Fitting a minibinder to a Rhodococcus thioesterase

The surface to be covered on this Rhodococcus thioesterase consists of a stretch of beta strand, a neighbouring helix and nearby loops. It mixes hydrophobic side chains with polar and charged ones. The binder is a small protein of 86 residues.

Target sequence: MRYDPRRTSLDLYPLQRTITPLFGDTDALGHINNVSIARYFEQARVLVMEAVSSTLGGTHPFERAVLAKIEINFLAEVFYPHDIVIATGVHRIGTSSVVIGSALFQHGRCVALADSVDVGTAAEGGSQPIPEASRVAFEKFRLAYGD

Starting binder sequence: MKLTPETEEKIRNLAEKFKAYARELAKEMKQPGEMVLSDRRKVPDAETGELVSVEFIWRILVDANGKASIEVEASANVDFELTLSD

Predicted structure:
Amino acid sequence: MRYDPRRTSLDLYPLQRTITPLFGDTDALGHINNVSIARYFEQARVLVMEAVSSTLGGTHPFERAVLAKIEINFLAEVFYPHDIVIATGVHRIGTSSVVIGSALFQHGRCVALADSVDVGTAAEGGSQPIPEASRVAFEKFRLAYGD
Amino acid sequence: MKLTPETEEKIRNLAEKFKAYARELAKEMKQPGEMVLSDRRKVPDAETGELVSVEFIWRILVDANGKASIEVEASANVDFELTLSD
Repeated sequence: MRYDPRRTSLDLYPLQRTITPLFGDTDALGHINNVSIARYFEQARVLVMEAVSSTLGGTHPFERAVLAKIEINFLAEVFYPHDIVIATGVHRIGTSSVVIGSALFQHGRCVALADSVDVGTAAEGGSQPIPEASRVAFEKFRLAYGD
Repeated sequence: MKLTPETEEKIRNLAEKFKAYARELAKEMKQPGEMVLSDRRKVPDAETGELVSVEFIWRILVDANGKASIEVEASANVDFELTLSD
């Protein structure tokens, strides 16, 4: 999949967390398996939601939402037991959706990228616009493209 | 350029590995949705040793009933495509 080369720079991302992989995250060759990498990107989405929630006084930014799509690019092998930096932020804010852009770094190198589409939904189905306060809060964590 | 049968088998084996990982990940999806994953690798041709760029794309779709569909595609920078499904 194509991606903007700026997405491989750690400084693009307003939120970062260092994790230490567990042995159970490895495959038979001693590399972090692709399922575990997907779980790290789940943590990346949680980091954004927690940061936005803190800005809103602890209120969740969505009344109801689903993860409609996640795209993951595996750029390089990821090695146990070395630390991984999860880097994340807001790529795009739509009417009812937010695209979270995330990356994983190991030893200063970008090893994976992800884009996650979270969609606000109504209880009976269909999409629901993002509350204005939530939209303002998401803006604070945009990726630093400098455009 | 044409891939050797040995090189094509290597690519198929990687795609089967990715399909197995997709099954594991699909079990952990808690809601309907789509997951699209991409892994680009350089695979040496068995005959020439030249690196062939191969993109693996796998798609996991979980429908409203919780039923998962999995597909893995491999494509190269030469005339080669492979699709595996569950």

All structures and rankings here are computed, and none rests on a measured affinity. Each mutant carries one or more swaps in the binder and is compared with the working design from which it is made, meaning the best design so far. At first that is the starting binder, which cannot be placed on the target with confidence.

What does Glu34Trp, which puts a large aromatic ring on the binder's first strand, do to the ranking?

Prediction: The mutant ranks worse and is dropped. The swap removes a negative charge and adds bulk, but neither version has a dependable position on the target, so no contact can be blamed.

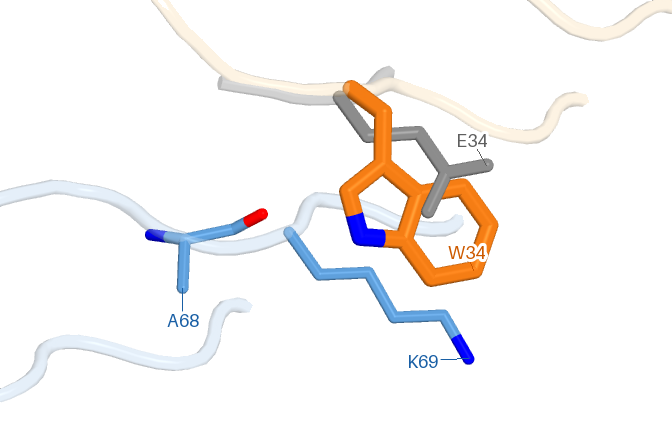
Glu34Trp near target Ala68 and Lys69, with the old side chain in gray, the new one in orange and the target's residues in blue. Throughout, dashed lines are the polar contacts of just the one model drawn; the description keeps to bonds found in a majority of the models.

How does the binder fare with Tyr21Gln in its first helix and Glu34Val in its first strand?

Prediction: It ranks about the same, and the working design stands. A ring gives way to an amide and an acid to a small branched side chain, yet the binder's placement remains uncertain.

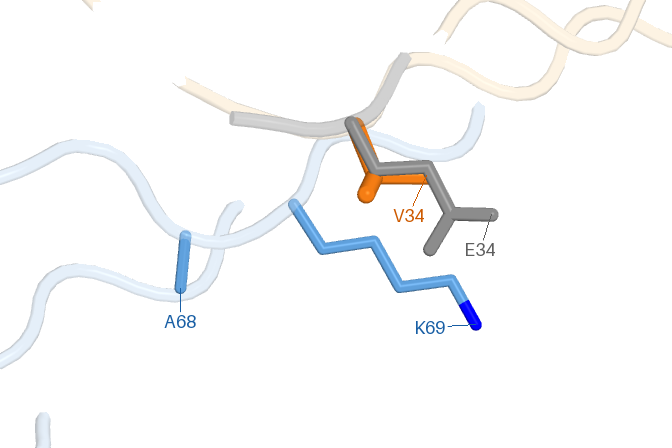
Glu34Val, shown with target Ala68 and Lys69.

What about Glu34Ile on its own?

Prediction: The ranking is essentially unchanged, so the swap is not kept. Like valine, isoleucine is hydrophobic and generally suits a strand, but that is not enough to give a reliable complex.

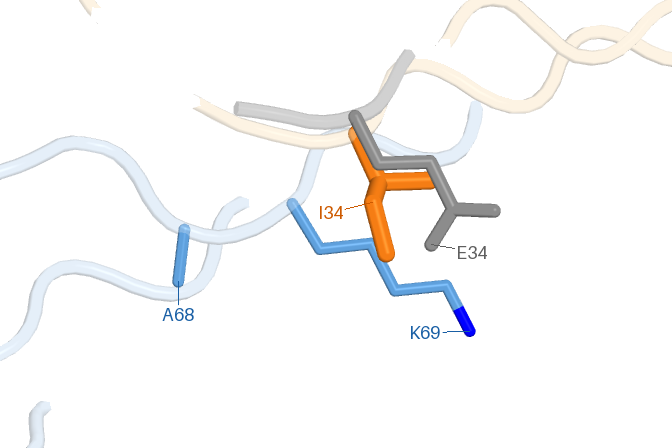
Glu34Ile beside Ala68 and Lys69 of the target.

Glu28Trp in the first helix and Asp39Leu in the first strand replace two acids with hydrophobic residues. What follows?

Prediction: This mutant comes out roughly level with the working design and is set aside. The added hydrophobic surface leaves it just as unclear where the binder sits.

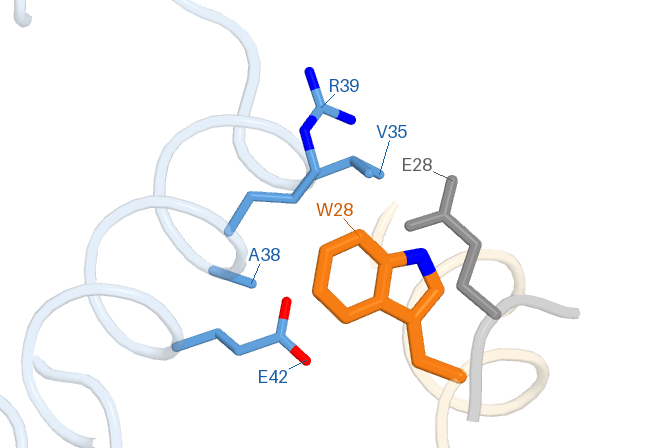
Glu28Trp with target Val35, Ala38, Arg39 and Glu42.

Glu28Asp shortens an acid in the helix, and Gln31Lys adds a positive charge to the loop after it. How does the pair rank?

Prediction: There is little difference, and neither swap goes forward. Once more, the modelled complex is too uncertain for its contacts to be read.

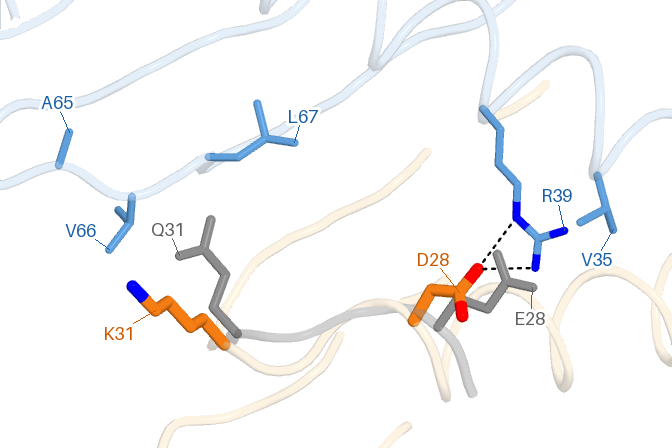
Gln31Lys and Glu28Asp with target Val35, Arg39, Val66 and Leu67.

Where does Glu34Tyr, which brings a ring tipped with a hydroxyl, leave the binder?

Prediction: It is a poorer predicted binder, so Glu34 stays. Tyrosine and tryptophan both lose ground here while isoleucine does not, which suggests that aromatic bulk matters more than the lost charge at this stage. There is no trustworthy structure against which to check that idea.

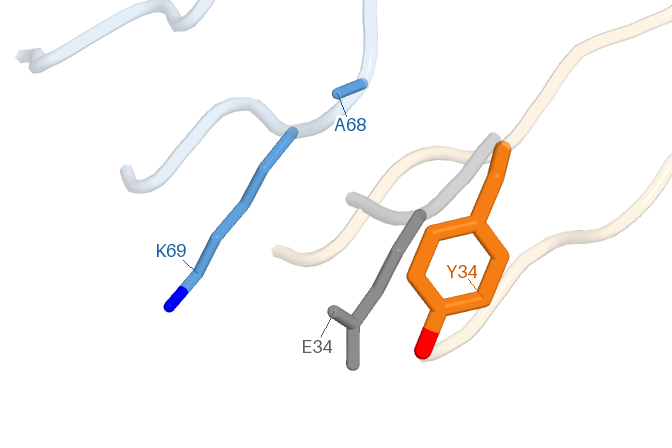
Glu34Tyr next to target Ala68 and Lys69.

What happens when Glu34Tyr is joined by Leu37Gln, further along the same strand?

Prediction: The pair ranks worse and is discarded. The second swap makes a hydrophobic position polar, but Glu34Tyr is already unfavorable alone. With the binder still lacking a settled position, the part played by Leu37Gln is unclear.

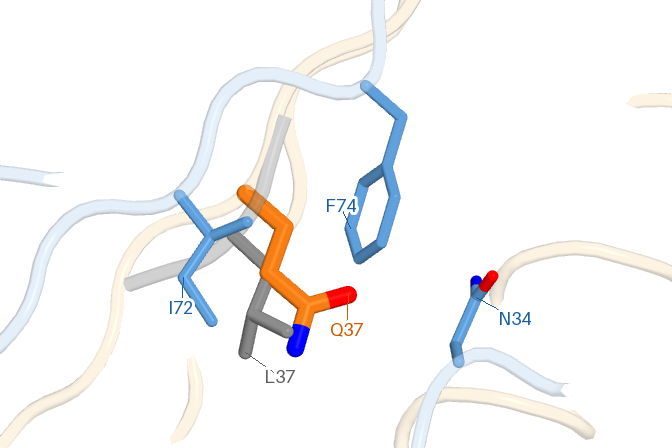
Leu37Gln with target Asn34, Ile72 and Phe74.

Glu34Lys reverses a charge on the first strand, while Glu55Ala removes one from the second. What is the effect?

Prediction: The result is a poorer predicted binder, and both glutamates remain. The swaps shift the binder's charge in the positive direction, but neither complex is certain enough to show whether that is the cause.

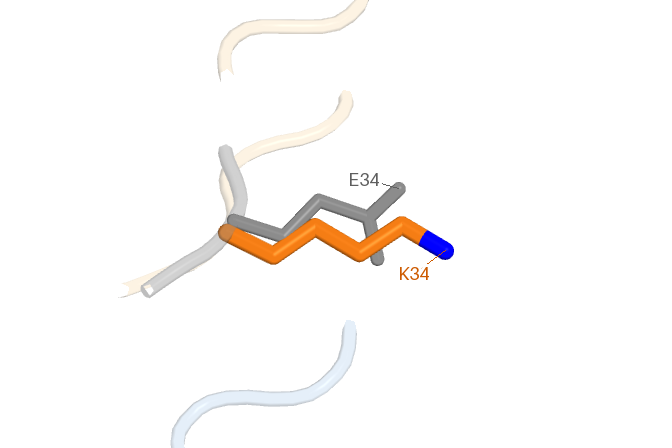
Glu34Lys, with the old binder overlaid on the new pose and no target residue near enough to draw.

How does Tyr21Glu, which exchanges a ring for an acid in the first helix, compare?

Prediction: It ranks better and becomes the working design. Where the Tyr21 version has no reliable placement, this one sits confidently on the target, with binder Glu21 resting against target Asn34 and hydrogen bonding to it. A carboxylate is a good acceptor for the NH groups of an asparagine, so it plausibly helps locate the helix. Glutamine at this position gave no such gain, which may point to a role for the charge, although that mutant also carried Glu34Val.

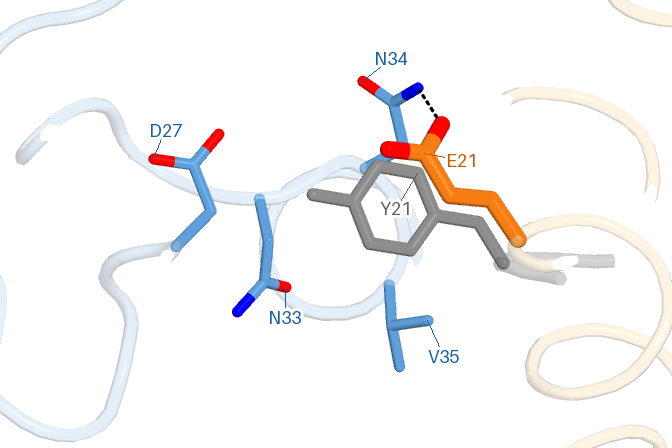
Tyr21Glu with target Asp27, Asn33, Asn34 and Val35.

One helical turn further on, what does Leu25Tyr do?

Prediction: The mutant ranks worse, and Leu25 is retained. The leucine lies against target Val35, and the tyrosine reaches both Val35 and Ala38. Elsewhere, binder Val36 and Ser38 gain contact with target Glu71 and Asn73 respectively, but binder Glu28 loses its packing against target Val35. The larger ring may shift how the helix sits, so that touching more of the target does not mean fitting it better.

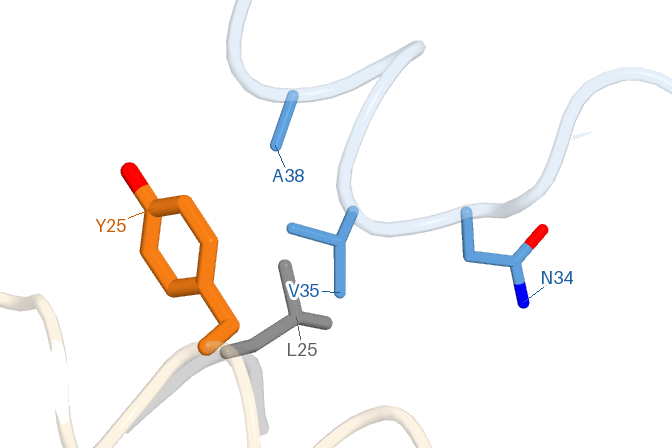
Leu25Tyr with target Asn34, Val35 and Ala38.

What comes of combining Lys17Tyr in the first helix with Gln31Ser in the loop?

Prediction: The combination is a better predicted binder, and both swaps enter the working design. Binder Lys17 has no consistent partner on the target, and Tyr17 only grazes target Asp27. Binder Gln31 leans on target Val66 and hydrogen bonds to the backbone of Leu67, whereas Ser31 just brushes Leu67. These contacts do not explain the gain, and neither swap can be credited separately.

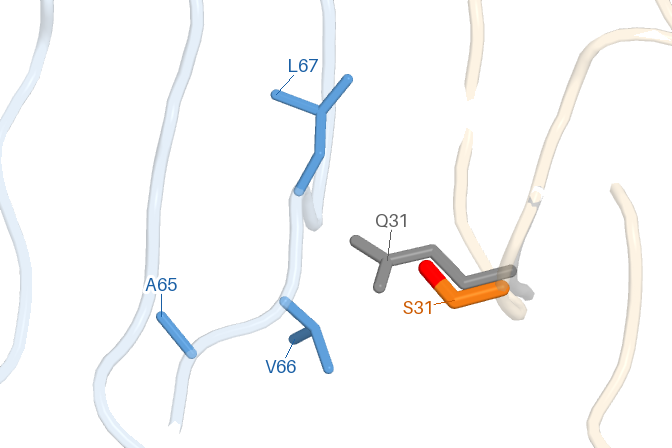
Gln31Ser with target Ala65, Val66 and Leu67.

Ser38Arg puts a long basic side chain on the first strand, and Trp58Ala takes a large ring off the second. How does this mutant rank?

Prediction: It ranks better, so both swaps are carried forward. Binder Ser38 touches target Met1 and hydrogen bonds to its backbone and to target Asn73. Arg38 instead forms a salt bridge with target Glu71 and lies along Asn73, although it also nears the like charge of target Arg2. The backbone hydrogen bonds from this position to target Ile72 and Phe74 persist. Binder Trp58 rests on target Phe74, while Ala58 makes no lasting contact.

The neighbours adjust too. Binder Ser31 now meets target Val66, and binder Val36 leaves target Met1 for Glu71. Binder Lys30 loses its salt bridge to target Glu42, and binder Glu55 its hydrogen bond to the target's Met1 backbone. The new charge pair is a plausible source of the gain, but removing the tryptophan may also let the strand settle differently.

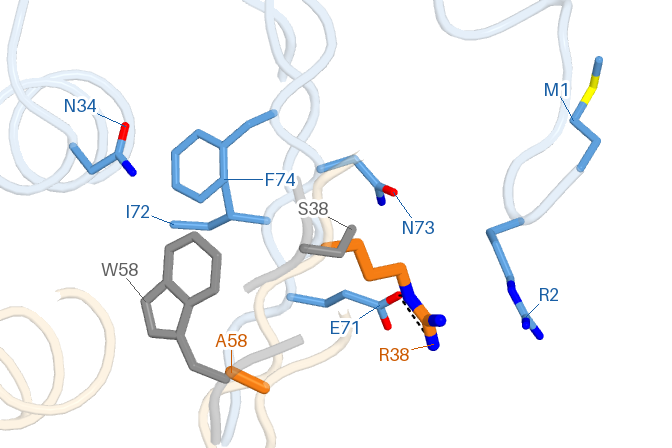
Ser38Arg and Trp58Ala with target Met1, Arg2, Glu71, Ile72, Asn73 and Phe74.

What do the adjacent first-strand swaps Glu34Trp and Met35Lys do to this design?

Prediction: The mutant ranks far worse and is rejected. In the working design, binder Glu34 makes backbone hydrogen bonds with target Ala68 and Ile70, and its side chain lies against target Lys69 in a salt bridge. Binder Met35 covers target Ile70. After the swaps, the binder can no longer be placed reliably. Losing the acid beside a lysine and setting a charge against an isoleucine could both unsettle the pairing of the strands, though their shares cannot be separated.

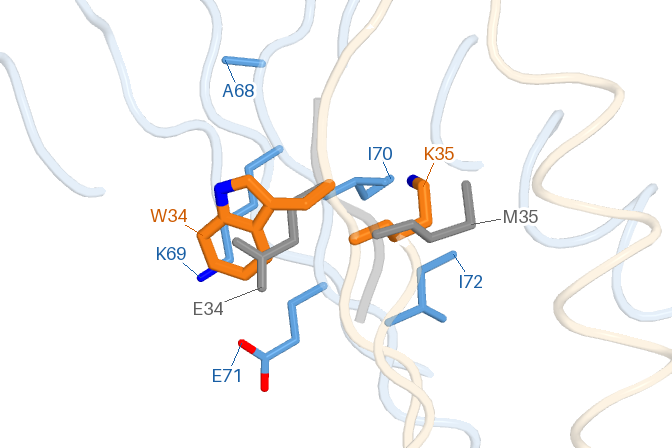
Glu34Trp and Met35Lys, overlaid on the earlier design's pose, with target Ala68 through Ile72.

With the other adopted swaps in place, what does Glu21Tyr, a return to the original helix residue, do?

Prediction: It makes a far poorer predicted binder, and Glu21 stays. Tyr21 still touches target Asn34, but the hydrogen bond made by the glutamate is gone. This lone swap shows that the position remains important, and suggests that the polar interaction counts for more than mere contact.

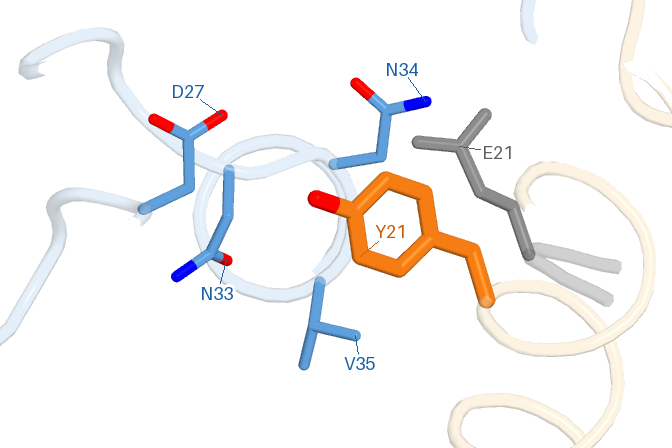
Glu21Tyr with target Asp27, Asn33, Asn34 and Val35.

How do Pro32Leu in the loop and Arg38Lys in the first strand fare together?

Prediction: They rank worse, and neither is kept. Binder Pro32 just grazes target Leu67, and Leu32 is similarly light on Leu67 and Ala68. Lys38 preserves the arginine's salt bridge to target Glu71, its packing against Asn73 and its backbone bonds, and it avoids the close approach to target Arg2. The contacts therefore leave the decline unexplained. Proline may usefully stiffen the loop, or arginine may fit better than lysine.

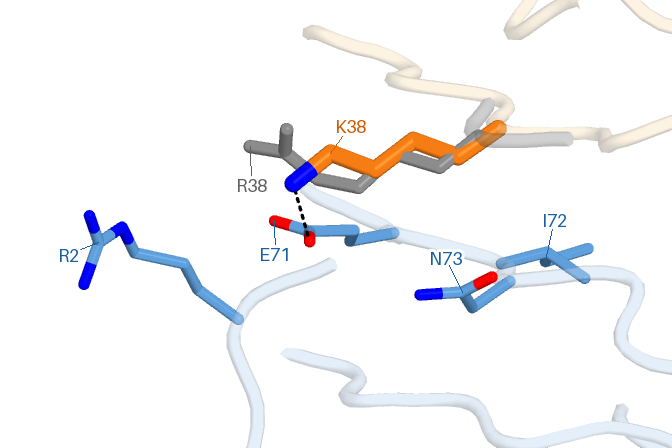
Arg38Lys with target Arg2, Glu71, Ile72 and Asn73.

What is the effect of Val36His, which places a polar ring in the middle of the first strand?

Prediction: Histidine gives a poorer predicted binder, so Val36 remains. Both residues make backbone hydrogen bonds with target Ile70 and Ile72 and touch Glu71, and histidine also reaches target Lys69. No contact is lost, so the cost may lie in giving up valine's compact shape and strong preference for strands.

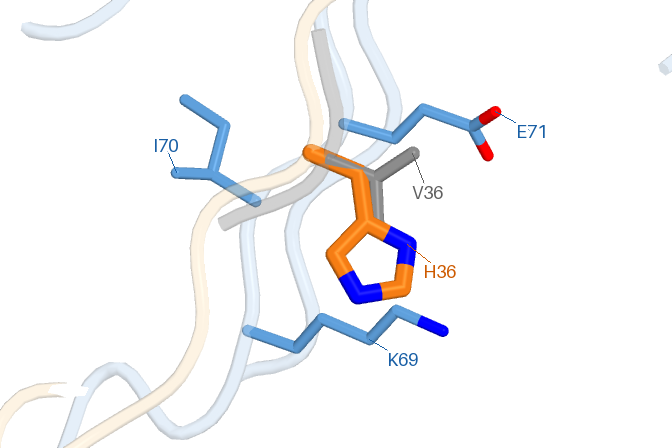
Val36His with target Lys69, Ile70 and Glu71.

Asp39Asn neutralizes an acid on the first strand, and Ile57Arg adds a charge to the second. Where does that leave the ranking?

Prediction: It stays about where it is, and the working design is unchanged. Binder Asn39 sits against target Phe74 as Asp39 does. Binder Ile57 only skims target Arg2, and Arg57 finds no regular partner. A swap of similar shape and another at the fringe of the interface appear to be tolerated.

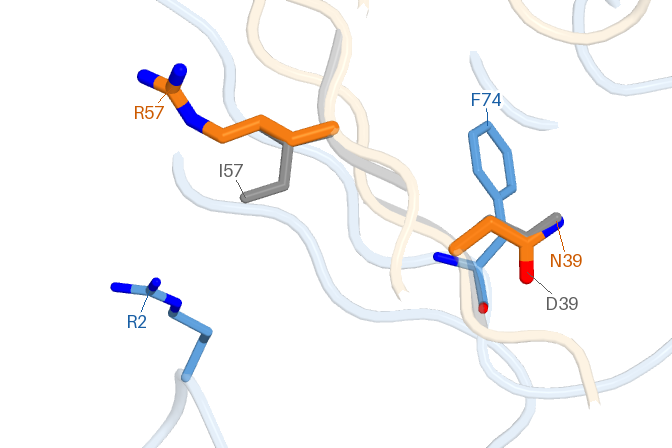
Asp39Asn and Ile57Arg with target Arg2 and Phe74.

What happens when Met35Gln and Arg38Asn put two neutral amides on the first strand?

Prediction: This mutant ranks far worse and is not adopted. Binder Gln35 still meets target Ile70, but offers it a polar side chain in place of methionine. Asn38 keeps the backbone bonds and the contact with target Asn73, and also touches target Met1, yet the salt bridge to target Glu71 becomes an ordinary hydrogen bond. A poorer hydrophobic match, the lost charge pair or both could account for the fall.

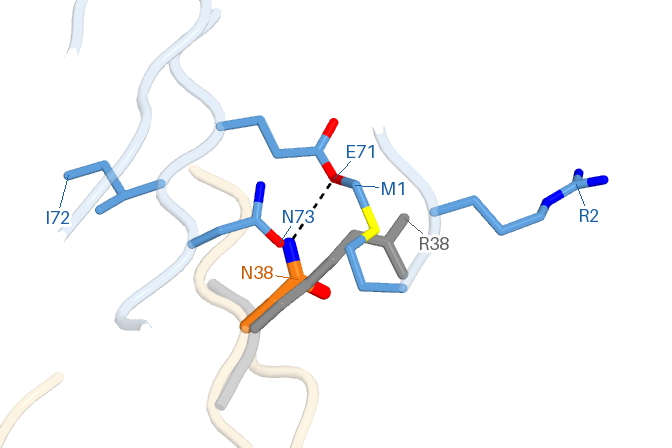
Arg38Asn with target Met1, Arg2, Glu71, Ile72 and Asn73.

The best design overall carries Lys17Tyr, Tyr21Glu, Gln31Ser, Ser38Arg and Trp58Ala. It ranks far better than the starting binder, and its interface is predicted with confidence.

Final binder sequence: MKLTPETEEKIRNLAEYFKAEARELAKEMKSPGEMVLRDRRKVPDAETGELVSVEFIARILVDANGKASIEVEASANVDFELTLSD

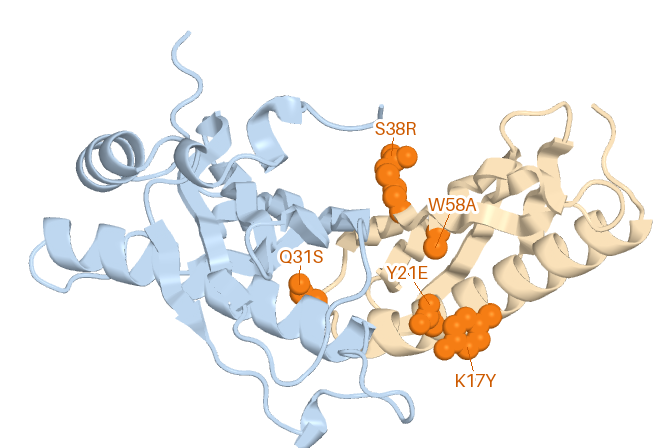
The whole final complex, with the target in pale blue, the binder in pale orange and the side chains that differ from the start as orange spheres.

Against this target, the predictions favor a binder strand that pairs with the target's strand from Ala68 to Phe74, through the backbones of binder residues 34, 36 and 38. The favored side chains complement what lies opposite: an acid at 34 for target Lys69, a hydrophobic methionine at 35 for Ile70, a compact valine at 36, and arginine at 38 for Glu71. The evidence for 35 and 38 comes only from paired swaps. Binder Leu37 covers target Ile72 and Phe74, while binder Arg41 and Glu55 form salt bridges with target Glu77 and Arg2 respectively, though none of these is tested alone.

On the binder's helix, the clearest preference is for glutamate at 21, hydrogen bonded to target Asn34. Leucine at 25 fits against target Asn34 and Val35, and binder Glu28 touches target Val35 and pairs with Arg39. The predictions argue against aromatic rings at binder positions 21, 25 and 34, against histidine at 36, and strongly against making 35 polar while also giving up the salt bridge at 34 or 38.